Nanobody mutations against endo-1,4-beta-xylanase Z

A lone tryptophan, set in a helix among acidic, basic and small nonpolar residues, is the most distinctive feature of this site on bacterial endo-1,4-beta-xylanase Z. The binder is a 113-residue nanobody, numbered sequentially rather than by an antibody scheme. All structures and binding outcomes here come from computer prediction, and none from an assay.

Target sequence: MLRKMLPGTLALLMLMSGASIQAEEKAQSGKQGAAELKTTIPVNMDYLIYLPENYDEKEKWPLMLFLHGAGERGDNLDLVTVHGPPKLIKNGKQFPFIVVSPQCPKEQLWQPVELTALLNDIEKNYKVDKDRIYVTGLSMGGFGTWSLAAYTPYRFAALVPICGGGEKFWVKKIKHVPIWVFHGAKDGAVPLDRSQTLVDVLKKEKADVSFTIYPEAGHDSWTETYNNPEVYEWLLKQKRKPEKEVRAAEAKAEAERKAKREAAKKKK

Starting nanobody: QVQLQESGGGLVQAGGSLRLSCAASGNTDSLYRMGWYRQAPGKEREFVAAISSDGSTAYADSVKGRFTISRDNAKNTVYLQMNSLKPEDTAVYYCASGDFEYWGQGTQVTVSS

In silico complex, binder last:
Amino acid sequence: MLRKMLPGTLALLMLMSGASIQAEEKAQSGKQGAAELKTTIPVNMDYLIYLPENYDEKEKWPLMLFLHGAGERGDNLDLVTVHGPPKLIKNGKQFPFIVVSPQCPKEQLWQPVELTALLNDIEKNYKVDKDRIYVTGLSMGGFGTWSLAAYTPYRFAALVPICGGGEKFWVKKIKHVPIWVFHGAKDGAVPLDRSQTLVDVLKKEKADVSFTIYPEAGHDSWTETYNNPEVYEWLLKQKRKPEKEVRAAEAKAEAERKAKREAAKKKK
Amino acid sequence: QVQLQESGGGLVQAGGSLRLSCAASGNTDSLYRMGWYRQAPGKEREFVAAISSDGSTAYADSVKGRFTISRDNAKNTVYLQMNSLKPEDTAVYYCASGDFEYWGQGTQVTVSS
Repeated sequence: MLRKMLPGTLALLMLMSGASIQAEEKAQSGKQGAAELKTTIPVNMDYLIYLPENYDEKEKWPLMLFLHGAGERGDNLDLVTVHGPPKLIKNGKQFPFIVVSPQCPKEQLWQPVELTALLNDIEKNYKVDKDRIYVTGLSMGGFGTWSLAAYTPYRFAALVPICGGGEKFWVKKIKHVPIWVFHGAKDGAVPLDRSQTLVDVLKKEKADVSFTIYPEAGHDSWTETYNNPEVYEWLLKQKRKPEKEVRAAEAKAEAERKAKREAAKKKK
Repeated sequence: QVQLQESGGGLVQAGGSLRLSCAASGNTDSLYRMGWYRQAPGKEREFVAAISSDGSTAYADSVKGRFTISRDNAKNTVYLQMNSLKPEDTAVYYCASGDFEYWGQGTQVTVSS
């Protein structure tokens, strides 16, 4: 049977007549033209990696990606161990999951594309359960947690952003991801409303979001959080929702809202 | 804001020791992390040591085993015990806090050969 819709065939036909299109779109003085950039950018990122006890006894393990704050940027990995899971591990704590703790370069911010490249390499080289990847971070790493999740909204099983913030326009993209947010009420470096704004959007979208506010904490809301065993217990219960499953649930919810609107109209 | 005041610098012969102090005053919200950086003439400022509020530490490779960072939370003071000093340790030493956006004035350490 002949294919009636061949978008590639249409693009090919335009390319075969492309001499006139390229001539019309070529940049000239006083005129706009089309051009192409086709390149690669190297990603160089040092990281600490923790493998659970008895790592070789299982085929796959959950993975936590931990994103440090602005003060741990640099080229010395020991600095990454002053806070969070890498600190706890250095002090003898064992986790039943892989922990990856990259170091952000000096004067940089966390970039989702670079973190994605790191995670792709980790998944290739280690026994990662792709359905149980968690992202957490503090301060700058809290912002990184929000932005990475929005960049790849179907990749993560759960998020623990601490004293961070992000773009409220993009946070709806991750309303299907379980999120547990932490912030100090007295935080002078990153005001509480940087988390509250995102939580409010997610709650309006009926997301699975929890928000713990420490009423007496300033900027250090991560020490108490990472010392709380309930955080890790909660994470270990979470499993990634594939895009197909998320879209099916969204379609069902939209159909139910539509039916309610039609019922309300009939009563009037 | 926080104010950071270093003290304890000076001239010392190679192999000697010095103890630096950094007293913090004002808004102490930034003291969840304190640390030391140094800058030698003509060089970029470099990381030396850091300590979290609960006493966890990190060190640059060049000073590990010779320098010890510690803190007294009751006095809001951080210390750098510098042992086995080398001429390469000659620099202005800066105390820092928070995400290392708050800095003291610096204290000179000079190690003669």

At the outset, the binder's CDR1 lies against the target's Gly71, Glu72, His83 and the stretch from His219 to Trp222. CDR2 meets target Asp78, Lys87 and Lys90, while CDR3 rests on Ala70 and Gly71. Each design mutates the baseline, meaning the best nanobody so far.

Design 1. With serine in place of Asp54 and histidine in place of Thr57, both in CDR2, predicted binding is far weaker. Asp54 forms a salt bridge with target Lys87, and the backbone of Thr57 hydrogen-bonds to target Lys90. The variant has no reliable pose. Losing the charge pair may matter, but the two effects cannot be separated. The baseline stays.

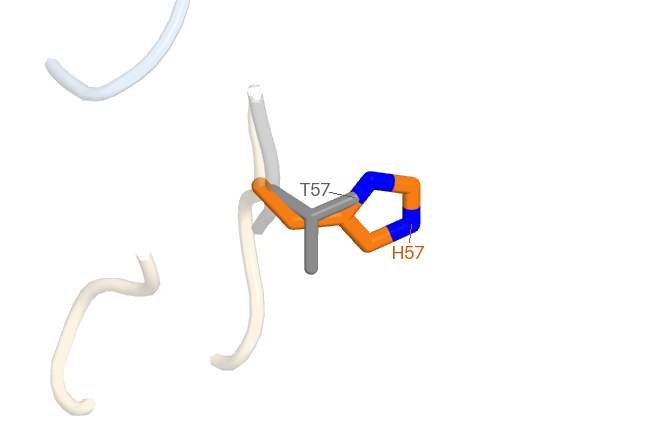
Histidine in place of Thr57, overlaid on the earlier pose, with the old side chain gray, the new one orange and no target residue (blue in these close-ups) near enough to draw. The close-ups each come from a single predicted structure, whose polar contacts are dashed; the description keeps to bonds found in a majority of the models.

Design 2. Histidine in place of Tyr32 and asparagine in place of Arg33, both in CDR1, underperform badly in silico. Tyr32 rests against target His219, Asp220 and Trp222. Arg33 pairs with target Glu72, hydrogen-bonds to His83 and lies against Gly71. The model cannot place the variant with confidence, so neither mutation can be singled out, and both are dropped.

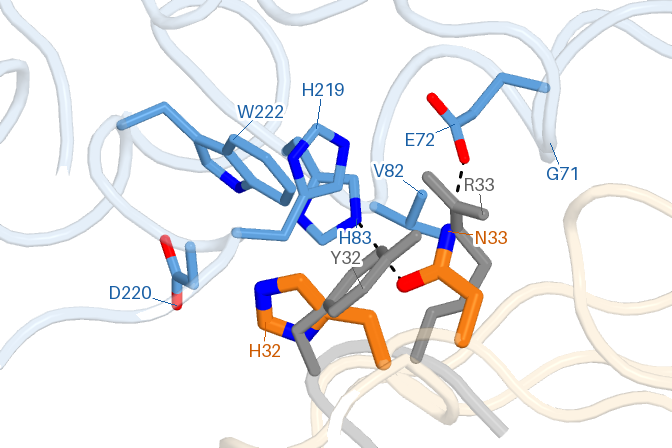
Histidine in place of Tyr32 and asparagine in place of Arg33, with target Gly71, Glu72, Val82, His83, His219, Asp220 and Trp222.

Design 3. Leucine in place of Arg33 makes predicted binding stronger. The salt bridge to target Glu72 and the hydrogen bond to His83 disappear, and leucine nestles against Gly71, Glu72 and Val82. Nonpolar packing may be worth more here than the charge pair. Elsewhere, binder Asp29 gains a hydrogen bond to the target's Gly188 backbone, binder Ala58 reaches target Leu79, and binder Tyr32 leaves target Asp220. This becomes the baseline.

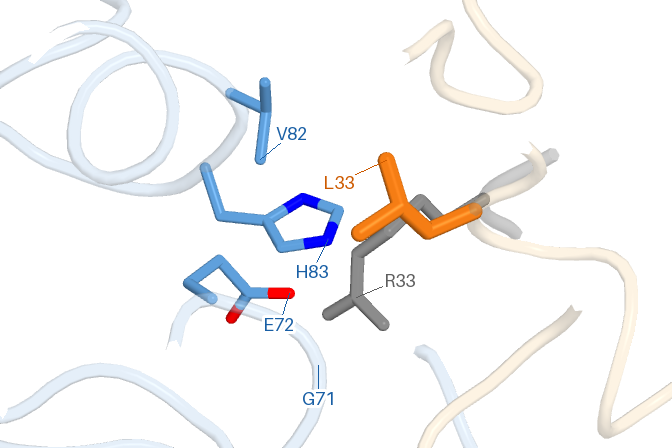
Leucine in place of Arg33, with target Gly71, Glu72, Val82 and His83.

Design 4. With arginine in place of Ser53 in CDR2, predicted binding is much weaker. The serine has no lasting contact with the target and the variant has no dependable pose, so contacts offer no explanation. Ser53 stays.

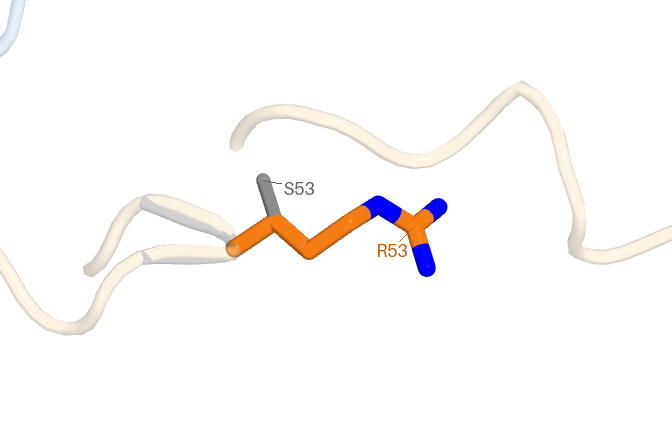
Arginine in place of Ser53, with no target residue near enough to draw.

Design 5. Glycine in place of Tyr32 underperforms the baseline by a wide margin in silico. The ring that lies against target His219 and Trp222 is gone, and no convincing pose emerges. Glycine offers neither packing nor a side-chain hydrogen bond, and may also loosen CDR1. It is discarded.

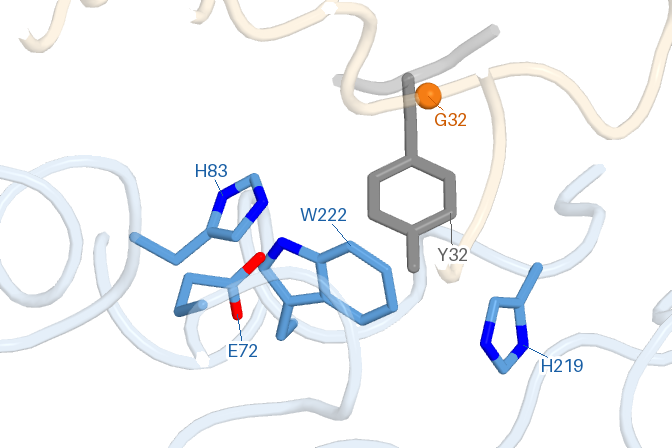
Glycine in place of Tyr32, with target Glu72, His83, His219 and Trp222.

Design 6. Phenylalanine in place of Leu33 leaves predicted binding far weaker. Leucine fits against target Gly71, Glu72 and Val82, whereas the aromatic variant cannot be placed reliably. A broad, rigid ring probably suits this space less well than a branched aliphatic chain. Leu33 remains.

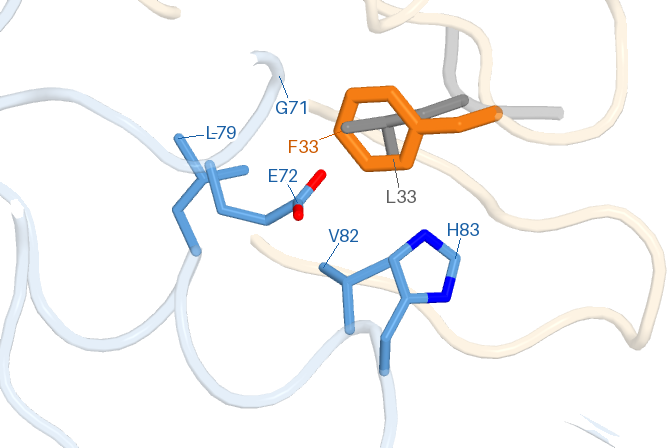
Phenylalanine in place of Leu33, with target Gly71, Glu72, Leu79, Val82 and His83.

Design 7. Proline in place of Gly98 and aspartate in place of Glu101, both in CDR3, outperform the baseline in silico. Glycine only grazes target Gly71, while proline sits against it and may stiffen the loop. Neither acid at 101 holds a contact. Binder Tyr32 regains target Asp220 and hydrogen-bonds to the His219 backbone. Binder Asp29 loses its bond to target Gly188, but also escapes the like charge of Asp187. Neither mutation can be credited alone, and both carry forward.

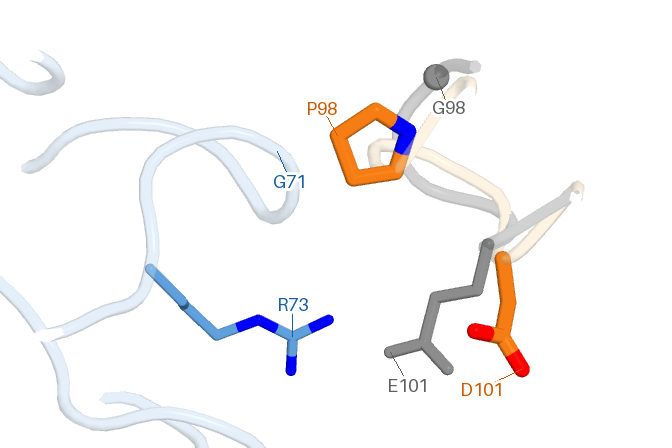
Proline in place of Gly98 and aspartate in place of Glu101, with target Gly71 and Arg73.

Design 8. For glycine in place of both Ser52 and Ser56 in CDR2, predicted binding is much weaker. Ser52 brushes target Val82 and His83, and Ser56 brushes Val82 and Lys87. The glycines keep all of these except the touch from 52 to Val82. So small a change hardly explains the drop, though added loop flexibility might. Both serines stay.

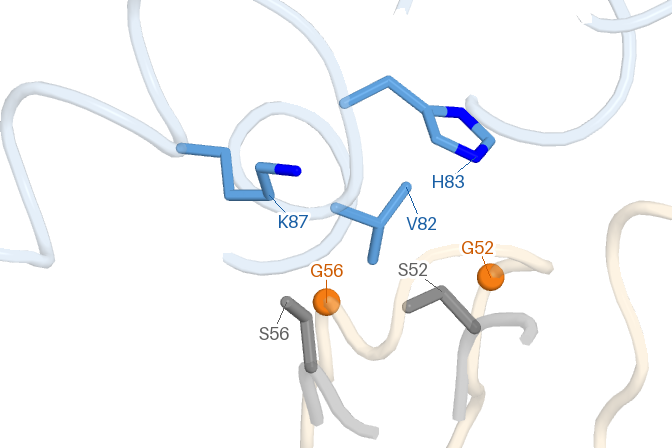
Glycines in place of Ser52 and Ser56, with target Val82, His83 and Lys87.

Design 9. Arginine in place of Ala58 in CDR2 underperforms severely in silico. The alanine sits against helical target residues Asp78 and Leu79, and the variant has no trustworthy pose. Although arginine could in principle pair with Asp78, there may be no room for it. The baseline is unchanged.

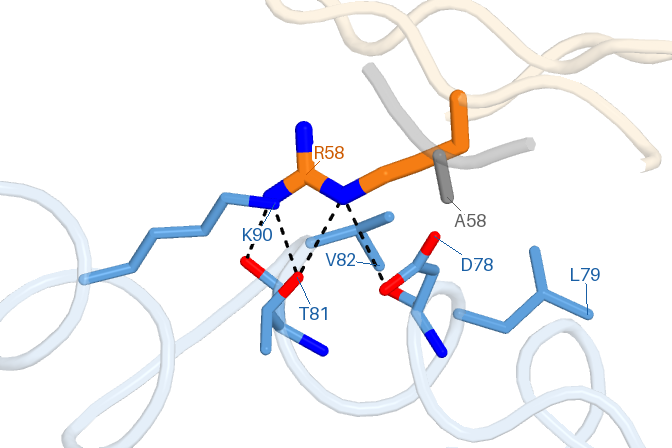
Arginine in place of Ala58, with target Asp78, Leu79, Thr81, Val82 and Lys90.

Design 10. With glutamate in place of Asp54 and serine in place of Asp99, predicted binding is about the same. Glu54 preserves the salt bridge to target Lys87 and reaches Thr223, but comes near the like charge of Asp220. In CDR3, Asp99 hydrogen-bonds to the target's Gly71 backbone while sitting close to acidic Glu72. Serine sheds both the bond and the repulsion, only skimming Ala70 and Gly71. Gains and losses may cancel, and the pair is not adopted.

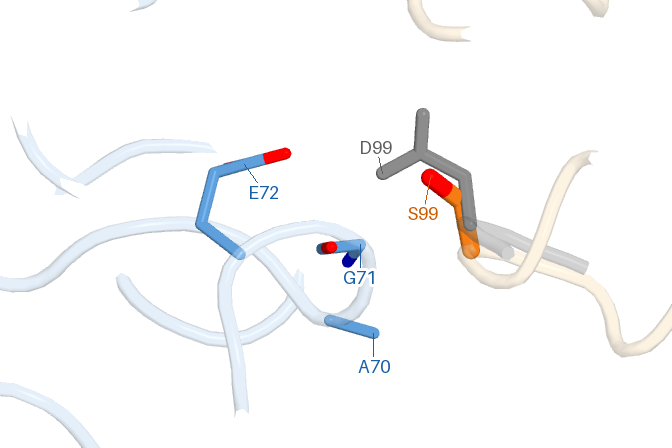
Serine in place of Asp99, with target Ala70, Gly71 and Glu72.

Design 11. Tryptophan in place of Ala58 makes predicted binding far weaker. Alanine's close fit against target Asp78 and Leu79 gives way to an uncertain pose. Since arginine and tryptophan differ in chemistry but share bulk, size is the likely problem. Ala58 is retained.

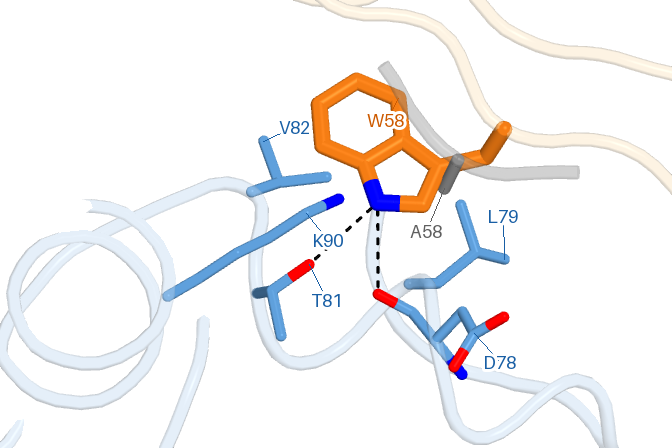
Tryptophan in place of Ala58, with target Asp78, Leu79, Thr81, Val82 and Lys90.

Design 12. Tyrosine in place of Phe100 in CDR3 underperforms heavily in silico. In this baseline the phenylalanine lies against target Ala189, and tyrosine does the same, so the contacts do not account for the result. The added hydroxyl may be costly to accommodate without a partner. Phe100 stays.

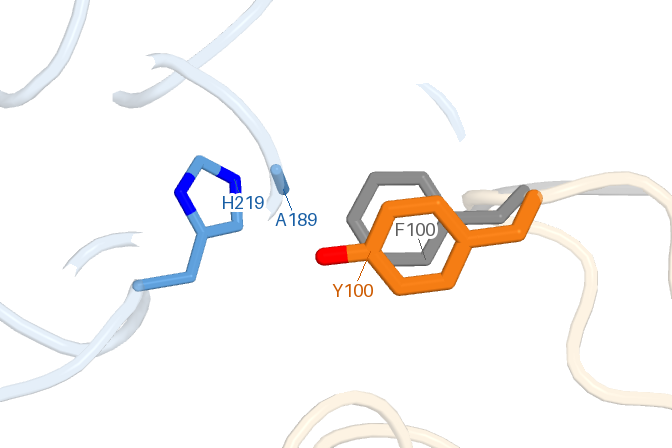
Tyrosine in place of Phe100, with target Ala189 and His219.

Design 13. With asparagine in place of Tyr32, predicted binding is stronger. Tyrosine covers target His219, Asp220 and Trp222 and hydrogen-bonds to the His219 backbone. Asparagine trades all this for a hydrogen bond to Asp220. Read alongside the glycine result, this suggests that the position benefits from a well-placed polar group and can do without a ring. Asn32 joins the baseline.

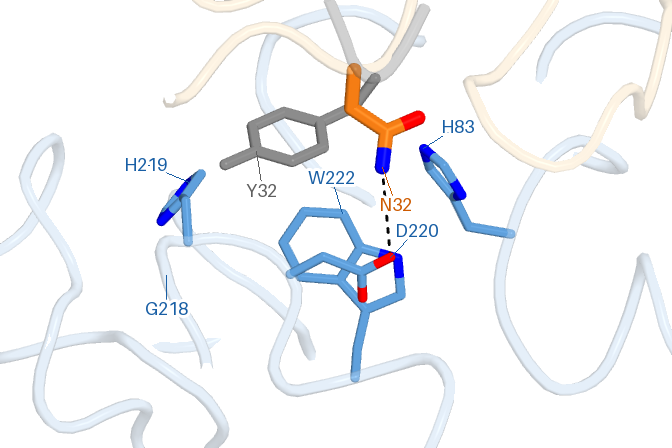
Asparagine in place of Tyr32, with target His83, Gly218, His219, Asp220 and Trp222.

Design 14. Leucine in place of Thr57 gives much weaker predicted binding. The backbone hydrogen bond to target Lys90 survives and binder Asn32 picks up contact with target Trp222, but the salt bridge from framework Lys64 to target Asp78 is lost. Threonine may help set the shape of this strand, which would also fit the histidine result in design 1. Thr57 is kept.

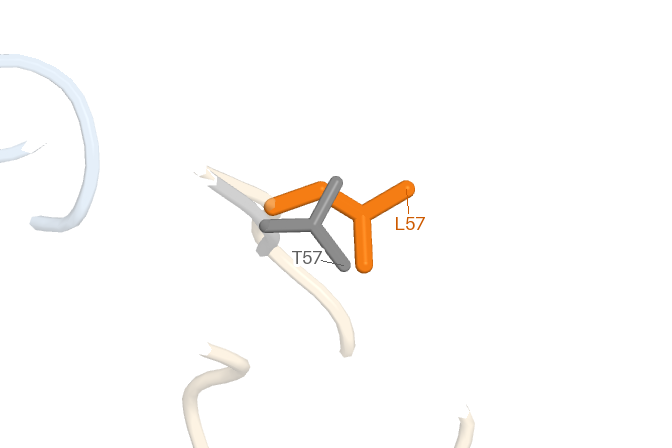
Leucine in place of Thr57, with no target residue near enough to draw.

Design 15. Arginine in place of Ala58, now on the Asn32 baseline, underperforms sharply in silico. Alanine still lies against target Asp78 and Leu79, and the arginine variant again lacks a credible pose, consistent with crowding at this helix. It is not carried forward.

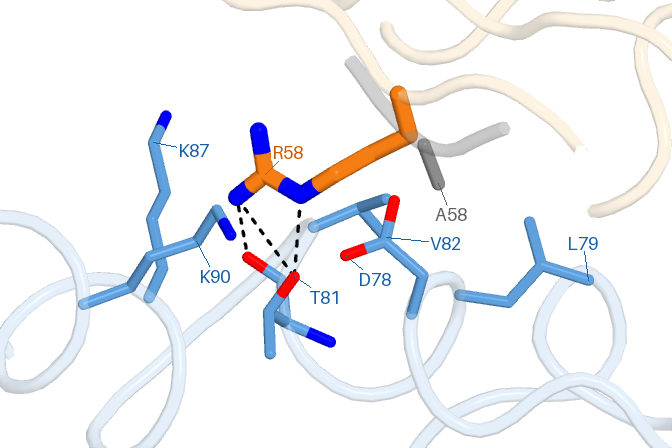
Arginine in place of Ala58, with target Asp78, Leu79, Thr81, Val82, Lys87 and Lys90.

The best nanobody overall is design 13, carrying Asn32, Leu33, Pro98 and Asp101. Its predicted binding is far stronger than that of the start, and its modelled interface is moderately confident.

Final nanobody: QVQLQESGGGLVQAGGSLRLSCAASGNTDSLNLMGWYRQAPGKEREFVAAISSDGSTAYADSVKGRFTISRDNAKNTVYLQMNSLKPEDTAVYYCASPDFDYWGQGTQVTVSS

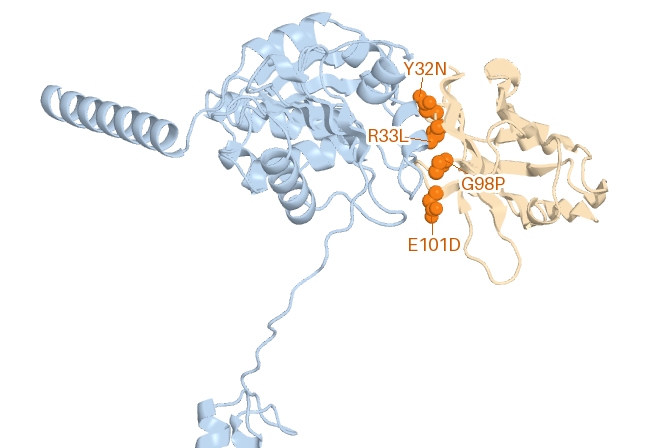
The final complex, with the target pale blue, the binder pale orange and side chains that differ from the start as orange spheres.

For this target, the predictions favor a compact polar side chain at binder position 32, able to hydrogen-bond to target Asp220, and leucine at 33, against Gly71, Glu72 and Val82. In CDR3 they favor proline at 98 against target Gly71, tested only together with Asp101, and phenylalanine at 100 against Ala189. In CDR2 they favor an acid at 54 facing target Lys87, threonine at 57 with its backbone bonded to Lys90, and a small residue at 58 against Asp78 and Leu79.

The modelled interface also rests on binder positions never mutated here: Glu44 pairs with target Lys106, Phe47 lies against target Asn76 and Leu79, and Lys64 and the Tyr59 backbone both engage target Asp78. The predictions argue against glycine at 32, phenylalanine at 33, paired glycines at 52 and 56, arginine at 53, leucine at 57, tyrosine at 100 and bulky side chains at 58.